Researcher: The target is nitrogen regulation protein NR(I) from Planctomycetia, possibly just one domain of it: MNTPAVRKINVVVVDDDPAMKRLLEQMLLTNFGDSLNLWAFTDPHEAQQWMDQICCDLLISDIEMPEIDGMGMLIFAKRRNAWTQVIFLTGHSSWDRVTEAIENGASDFLLKPLDKSELIKLINQELERFVRWQTALRGKRAAAT

The starting binder is an antibody Fv: VH: QVQLQESGPGLVKPSETLSLTCTVSGFSVTRQLLHWVRQAPGKGLEWLGVILTPNTKIYNTPFTSRLTISVDTSKNQFSLKLSSVTAADTAVYYCARARSGSNWHWGQGTLVTVSS VL: EIVLTQSPDFQSVTPKEKVTITCRASQSVGSNLHWYQQKPDQSPKLLIKHASTLLSGIPSRFSGSGSGTDFTLTINSLEAEDAATYYCQQSKSLPITFGQGTKLEIK

A model of the two together, with the target as the first chain:
């Protein structure tokens, strides 16, 4: 039986608020640490430099940040890998940015203040999607060889 | 041709649940901003809530305890349930779709009367 | 919550004349202000998006201006079919809110 394991999903987190970044990092590692690779940043420039070096499968980003906002992160991620899923953290005062993000291919949203059960639900769905995607890619490579 | 059509009972008894379905054509309910808005007779427009994605719904504050908005991707429909209704919930109910925050396409609206 | 206050609530207007409707937001909405027309027993129809962008198929007699908190819908040379109620709507913040409406009658 040849059923090779699917690689771990690569998750990048970006939020310029250090407390929010730490909270997200802790929730993700506690609930999914064995299932994902995680890199968390407060500086979007550093996140982009890292995304130049690794394949980002899931980007979780604050929608409003100084200098490079969430739209800048979305555009950057999609230019590198069209399949990268982007989830934004957003508040009620950023609705104009939410609608722009949907139009440009954002995958989902989490409202602030962050609800742990909603985060877990979303990440599980993204993990399931990632496994299906990786399985399809392996099927294509097997057929080509 | 984008089209939205509301359907459901036109009369609902007080304390019961108002249930409406929006059937859409010309677009998929996925990756759309899907809104419900109502208008009491002779009154202005009141936003009820939005579906951002199948996983993320946002309700106007007065309705958070009574309102459920959902999507059925297999039927290309989305729906509204409003529990514990009173006469104050009598209104024309509209579903609407937006690709962005500004370009809404509205259904024709359906009147729901809450009365004994 | 961002409150939108329209002025006037009601206006009776002679055909061919210019009509101006204002919308004032309680907080800045930037250009995230949109104008709708609603005729009796019909759903709202979007006329202008983002303060000043006229939608395809809307007559050029309609125009919008403003940014921040003060916005204006203008109808140059009013026609009989323009009798309707007009609403502004903001999309800057949740909850989505509408102005109370301005009813135009022709006479």

Where do they meet?

Modeller: The site includes a target helix running from Trp95 to Glu103, the loop before it, and strand residues Asp108, Phe109 and Leu111. Heavy-chain Leu33, Val50 and Leu52 and light-chain Leu94 and Ile96 surround target Trp95, while light-chain Lys92 forms a salt bridge with target Asp96. Numbering is sequential along each chain, not an antibody scheme. The structures and all effects on binding are a prediction model's presumably reasonable guesses, not measurements.

Researcher: The first step changes heavy-chain Arg31 to Asn, Lys57 to Pro and Ser100 to Ala. What happens?

Modeller: Predicted binding is stronger, and all three changes enter the baseline, the best design so far. Heavy-chain Ala100 rests against target Glu103, which the serine only grazes. Position 31 stays at the fringe, and 57 has no stable contact either way. Heavy-chain Leu52 trades target Trp95 for Ile102 and Asp108, while heavy-chain Thr53 lets go of Asp108. No single change can take the credit.

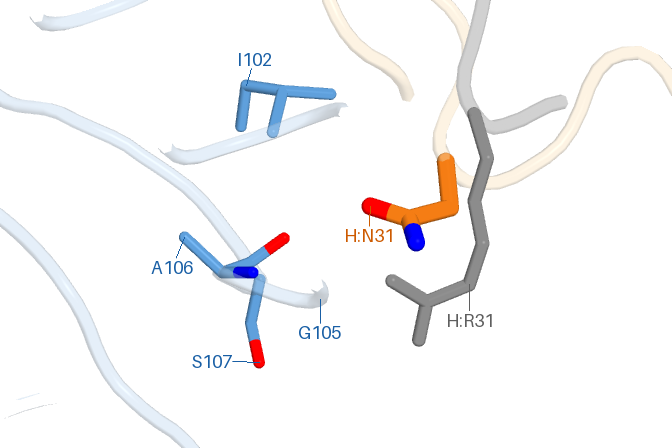
Heavy-chain Arg31 to Asn, with the old side chain gray, the new one orange, and target residues including Ile102 and Ser107 blue. Throughout, dashed lines are the polar contacts of just the one model drawn; the description keeps to bonds found in a majority of the models.

Researcher: What about heavy-chain Thr56 to Trp, with light-chain Leu94 to Phe and Ile96 to Val?

Modeller: That underperforms badly in silico, so the baseline stays. In the baseline, Thr56 hydrogen-bonds to target Glu118, and both light-chain residues touch target Trp95. The variant cannot be placed reliably, so its contacts are unknown. Two new aromatic rings may crowd the site.

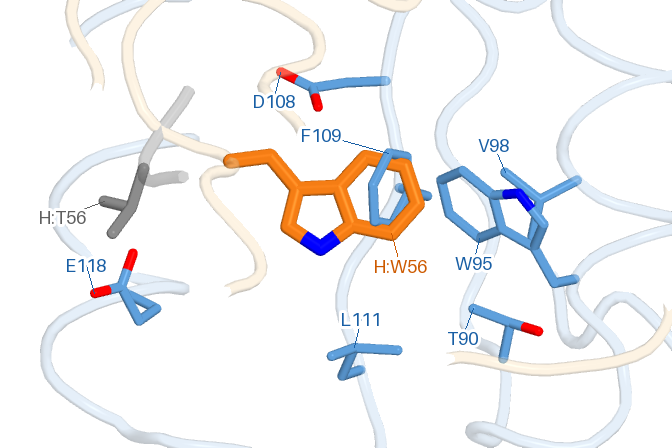
Heavy-chain Thr56 to Trp, overlaid on the earlier design's pose, with target residues including Phe109, Leu111 and Glu118.

Researcher: And heavy-chain Ser102 to Gly?

Modeller: The modelled interface improves greatly, and the change is kept. Neither residue holds a contact with the target, but nearby heavy-chain Arg99 gains a salt bridge to target Glu103, and heavy-chain Ile58 settles against target Trp95. Glycine allows backbone angles that other residues disfavor, so it may let the third heavy-chain binding loop present its arginine better.

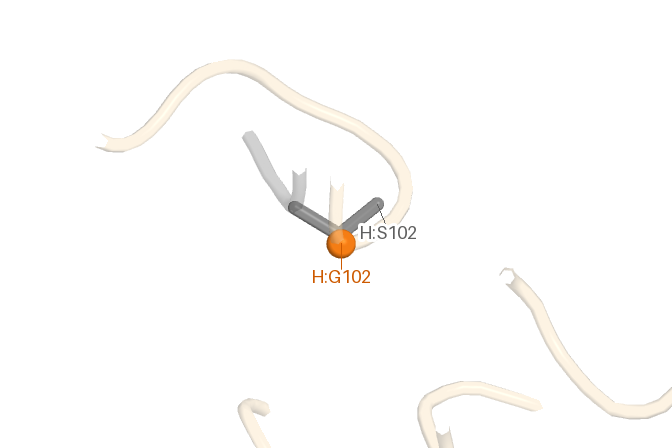
Heavy-chain Ser102 to Gly, with no target residue near enough to draw.

Researcher: How does heavy-chain Arg99 to Pro fare with light-chain Ser93 to Gly?

Modeller: It is expected to be a weaker binder, and neither change stays. Proline cannot form the salt bridge and merely brushes target Glu103. Heavy-chain Ile58 also leaves target Trp95, while light-chain position 93 remains marginal. The lost charge pair is a plausible cause, though this step doesn't isolate it.

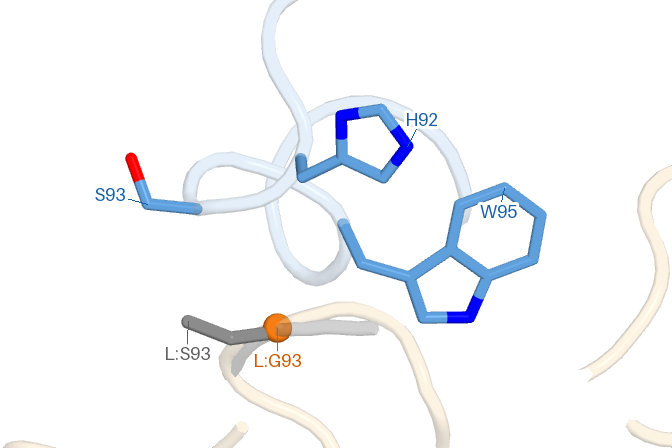
Light-chain Ser93 to Gly beside target His92, Ser93 and Trp95.

Researcher: Suppose heavy-chain Arg99 to Asn comes with light-chain Lys92 to His.

Modeller: Predicted binding is much weaker, so both are dropped. In the baseline, the arginine pairs with target Glu103 and the lysine with target Asp96. No dependable pose emerges for the variant, but asparagine is neutral and histidine mostly so, which would presumably sacrifice both salt bridges.

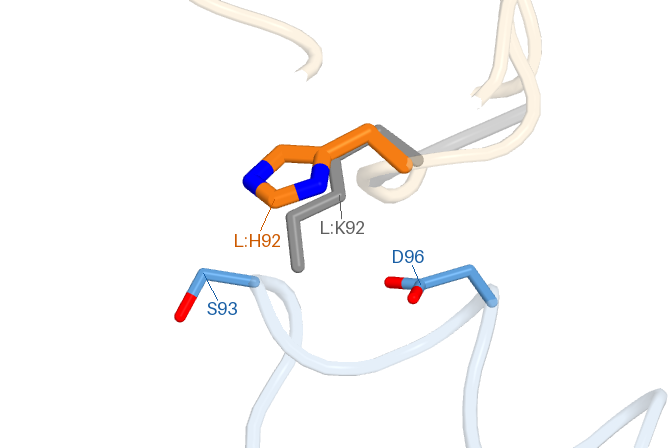
Light-chain Lys92 to His with target Ser93 and Asp96.

Researcher: What comes of heavy-chain Asn31 to Arg, Ala98 to Glu and Gly102 to Ala?

Modeller: The combination underperforms in silico and is set aside. Two marginal positions actually gain contacts: Arg31 hydrogen-bonds to the backbone of target Ala106 and Ser107, and Glu98 to target Trp95. However, heavy-chain Ile58 loses that tryptophan. Giving up glycine's flexibility or partly burying an acid could outweigh the new bonds.

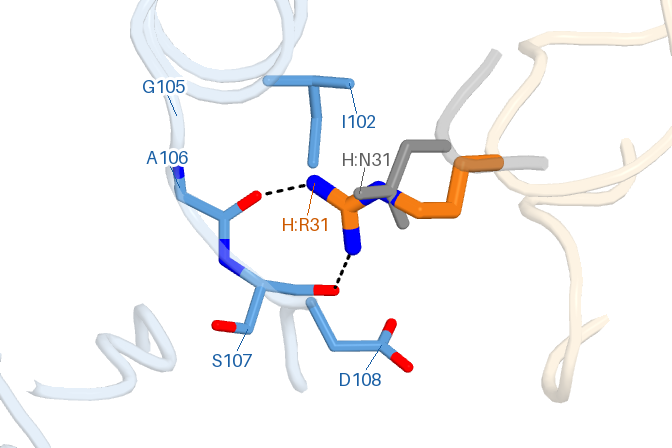
Heavy-chain Asn31 to Arg near target Ile102, Ala106, Ser107 and Asp108.

Researcher: And heavy-chain Ala100 to Thr with light-chain Ser91 to Phe?

Modeller: The modelled interface deteriorates sharply, leaving the baseline as it is. Thr100 adds a hydrogen bond to target Glu103 but lacks alanine's fit against target Thr99 and Glu100. Phe91 engages target Asp96 more closely than serine does, while light-chain Asn32 loses its hydrogen bond to that aspartate. Either larger side chain might disturb the fit along the helix.

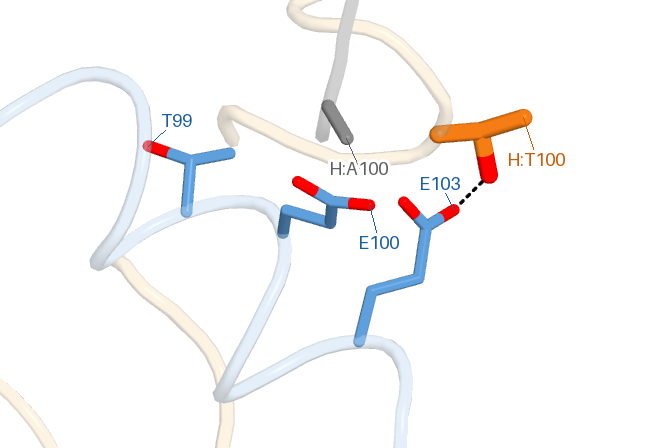
Heavy-chain Ala100 to Thr beside target Thr99, Glu100 and Glu103.

Researcher: What does heavy-chain Arg99 to Thr do alone?

Modeller: It gives far weaker predicted binding, and arginine stays. The salt bridge and packing with target Glu103 disappear, leaving only a glancing touch on target Thr99. Heavy-chain Leu33 also loses target Ile102. A short, neutral side chain apparently cannot replace arginine's reach and charge.

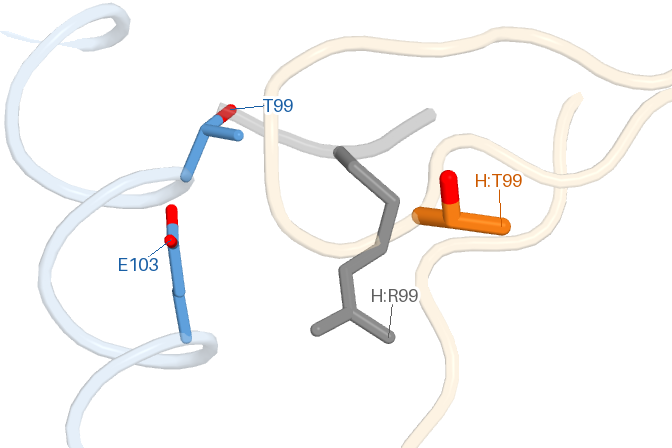
Heavy-chain Arg99 to Thr with target Thr99 and Glu103.

Researcher: How about heavy-chain Pro54 to Arg with light-chain Asn32 to Ser?

Modeller: This pair outperforms the baseline in silico, and both changes carry forward. Arg54 lies against target Gln125, where proline has no lasting contact, and heavy-chain Thr56 gains a hydrogen bond to target Lys121. Ser32 preserves asparagine's hydrogen bond and packing with target Asp96. The gains may offset having Arg54 near the likewise positive target Arg132, but the two changes' contributions can't be separated.

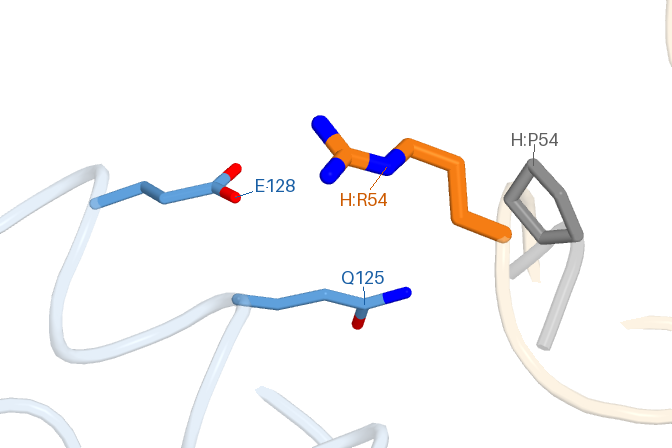
Heavy-chain Pro54 to Arg near target Gln125 and Glu128.

Researcher: What follows from light-chain Ser91 to His and Leu94 to Glu?

Modeller: The variant is expected to be a much weaker binder and is discarded. In the baseline, Ser91 and Leu94 make backbone hydrogen bonds with target Asp96 and His92 respectively, and the leucine covers part of target Trp95. The variant's placement is uncertain, but a charged glutamate probably suits that greasy spot poorly.

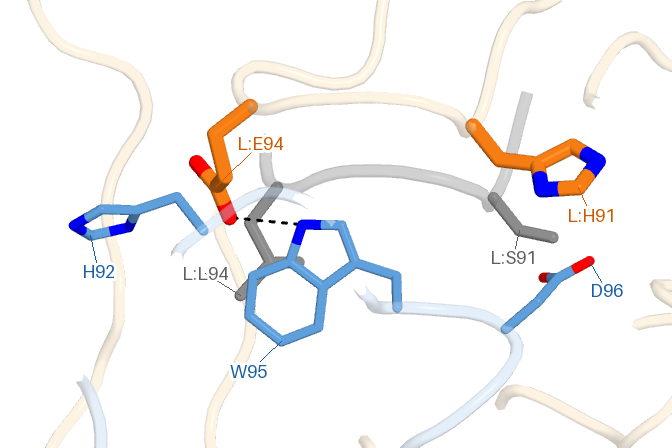
Light-chain Leu94 to Glu and Ser91 to His with target His92, Trp95 and Asp96.

Researcher: And heavy-chain Val50 to Ala?

Modeller: Predicted binding weakens, so valine remains. Valine reaches target Trp95 and alanine doesn't, likely leaving a gap beside the ring. A new contact between light-chain Leu94 and target Leu111 seems not to compensate.

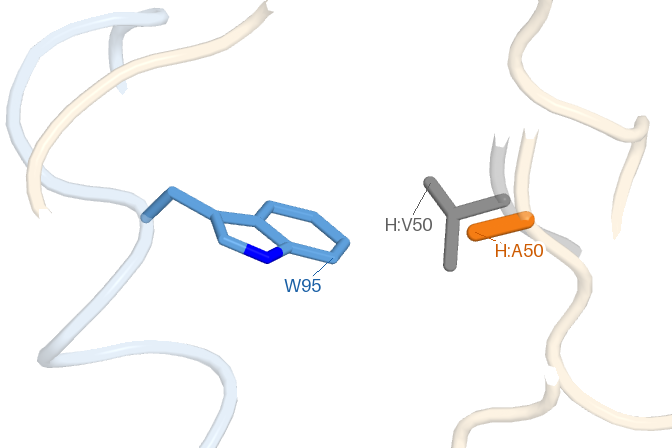
Heavy-chain Val50 to Ala beside target Trp95.

Researcher: The next step is heavy-chain Ala100 to Arg. How does it compare?

Modeller: It underperforms by a wide margin in silico and isn't kept. The backbone hydrogen bond to target Glu103 survives, but packing shifts from target Glu100 to Glu103, and heavy-chain Ile58 comes off target Trp95. No salt bridge appears despite the neighboring acids. Together with the threonine variant, this suggests that the position favors a small side chain.

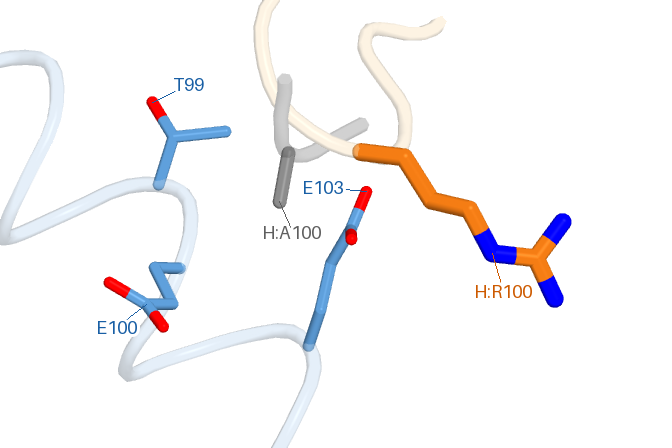
Heavy-chain Ala100 to Arg with target Thr99, Glu100 and Glu103.

Researcher: What about heavy-chain Arg99 to Gly?

Modeller: The modelled interface deteriorates, and the baseline holds. With no side chain, glycine only skims target Thr99 and Glu103, and the missing salt bridge is the likely cost. Heavy-chain Asn55 also stops packing against target Asp108.

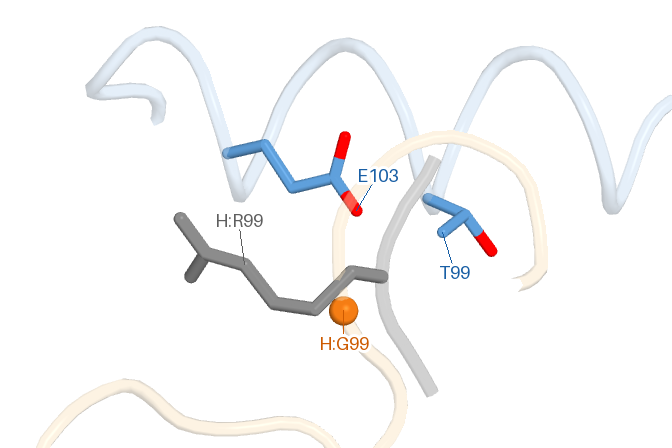
Heavy-chain Arg99 to Gly near target Thr99 and Glu103.

Researcher: And heavy-chain Arg99 to Asn by itself?

Modeller: That is expected to be a weaker binder, so arginine is retained. Asparagine still lies against target Glu103 but makes no salt bridge, which points to the charge itself mattering. Threonine's larger penalty needs a further explanation, perhaps its branching close to the backbone.

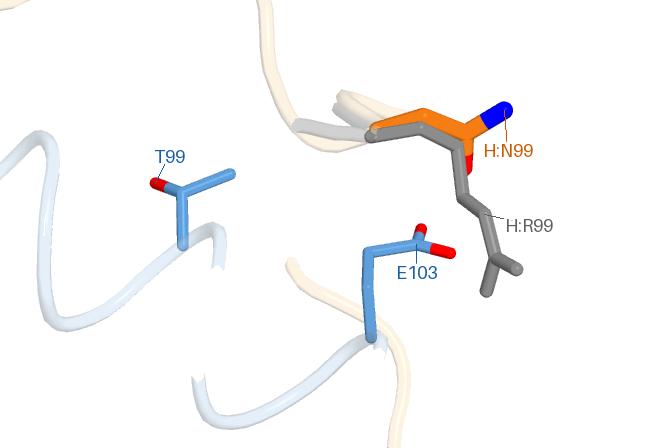
Heavy-chain Arg99 to Asn beside target Thr99 and Glu103.

Researcher: What happens with heavy-chain Leu33 to Phe and Leu52 to Tyr, plus light-chain Ser93 to Asn?

Modeller: Predicted binding is weaker, and none is adopted. Phe33 adds target Val98 and Phe109 to leucine's contacts, Tyr52 keeps the same partners, and Asn93 sits more firmly on target Ser93. But heavy-chain Asn55 loses its hydrogen bond to the backbone of target Phe109, and heavy-chain Thr56 its bond to target Lys121. The larger rings may displace that binder loop.

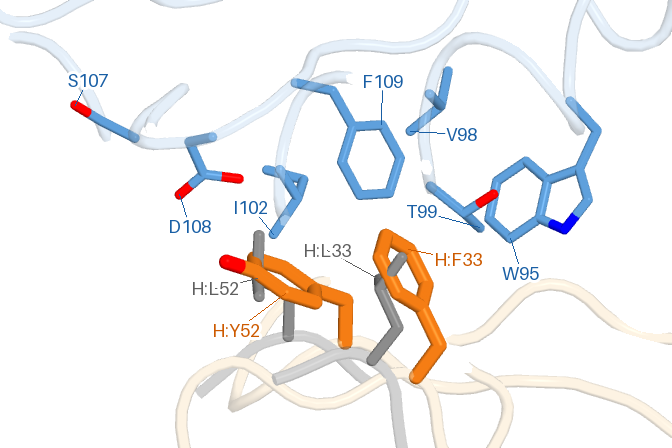
Heavy-chain Leu33 to Phe and Leu52 to Tyr with target residues including Trp95, Val98, Ile102 and Phe109.

Researcher: How does heavy-chain His35 to Ile do?

Modeller: It underperforms in silico, so histidine stays. Histidine touches target Trp95 only lightly, and isoleucine makes no consistent contact. Light-chain Ile96 gains the tryptophan as heavy-chain Ile58 loses it, and light-chain Lys92 loses its backbone hydrogen bond with target Asp96. The histidine may help shape the pocket indirectly.

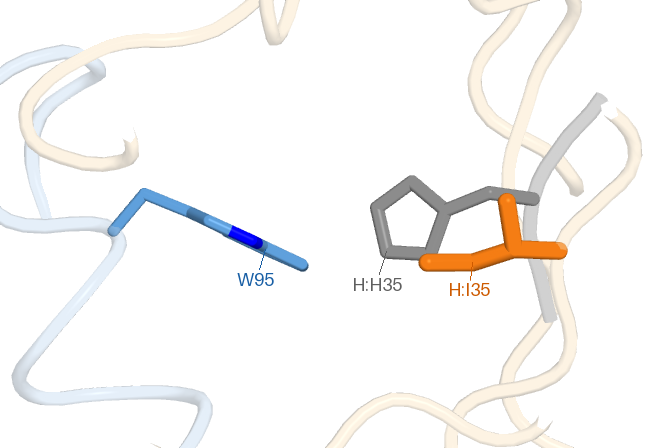
Heavy-chain His35 to Ile near target Trp95.

Researcher: And heavy-chain Arg54 to Ser and Ala98 to Asp, with light-chain Ser91 to Tyr?

Modeller: The modelled interface deteriorates, and the changes are left out. Ser54 exchanges packing on target Gln125 for a hydrogen bond from its own backbone to target Lys121. Asp98 hydrogen-bonds to target Trp95, and Tyr91 adds packing on target Asp96. Meanwhile, heavy-chain Thr56 loses Lys121 and heavy-chain Ile58 loses Trp95. The new contacts may be worth less than those displaced, though no one change can be blamed.

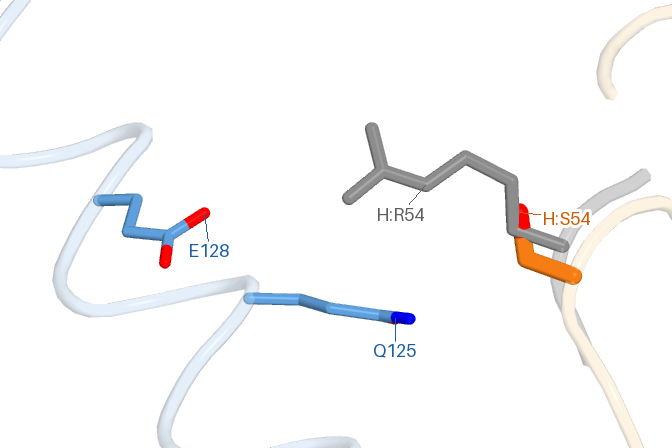
Heavy-chain Arg54 to Ser with target Gln125 and Glu128.

Researcher: Which design comes out best overall?

Modeller: The one carrying heavy-chain Arg31 to Asn, Pro54 to Arg, Lys57 to Pro, Ser100 to Ala and Ser102 to Gly, plus light-chain Asn32 to Ser. Its predicted binding is much stronger than the starting design's, and its interface is modelled with confidence. Its sequence is: VH: QVQLQESGPGLVKPSETLSLTCTVSGFSVTNQLLHWVRQAPGKGLEWLGVILTRNTPIYNTPFTSRLTISVDTSKNQFSLKLSSVTAADTAVYYCARARAGGNWHWGQGTLVTVSS VL: EIVLTQSPDFQSVTPKEKVTITCRASQSVGSSLHWYQQKPDQSPKLLIKHASTLLSGIPSRFSGSGSGTDFTLTINSLEAEDAATYYCQQSKSLPITFGQGTKLEIK

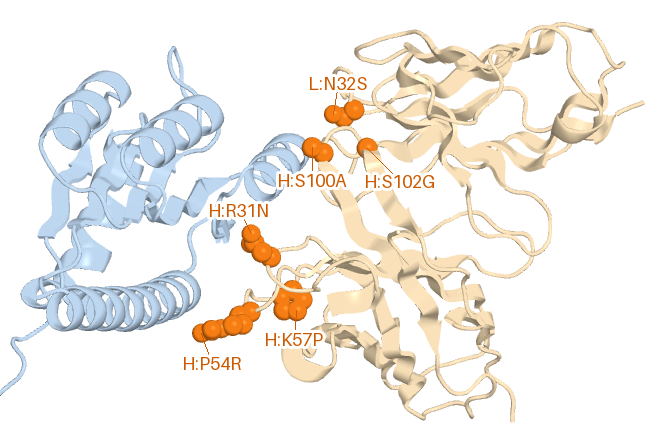
The final complex, with the target pale blue, the binder pale orange, and side chains that differ from the start as orange spheres.

Researcher: So what does this target want from a binder?

Modeller: The predictions favor medium-sized aliphatic side chains over target Trp95, Ile102 and Phe109, supplied by heavy-chain Leu33, Val50, Leu52 and Ile58 and light-chain Leu94. They also favor positive partners for the helix's acids: heavy-chain Arg99 for target Glu103, which single changes support, and light-chain Lys92 for target Asp96, where the evidence is less direct.

Small residues appear to suit heavy-chain positions 100 and 102, with glycine at 102 giving the clearest gain. Compact polar residues supply hydrogen bonds, from heavy-chain Asn55 and Thr56 to target Asp108, Glu118 and Lys121, and from light-chain Ser32 to target Asp96.

In the heavy chain, the predictions argue against neutralizing Arg99, shrinking Val50, enlarging Ala100 or swapping His35 for isoleucine. Added aromatic rings and acids around target Trp95 also fare poorly, though only combined changes test them. Extra contacts alone are a poor guide, since several variants gain them while disturbing the fit already there.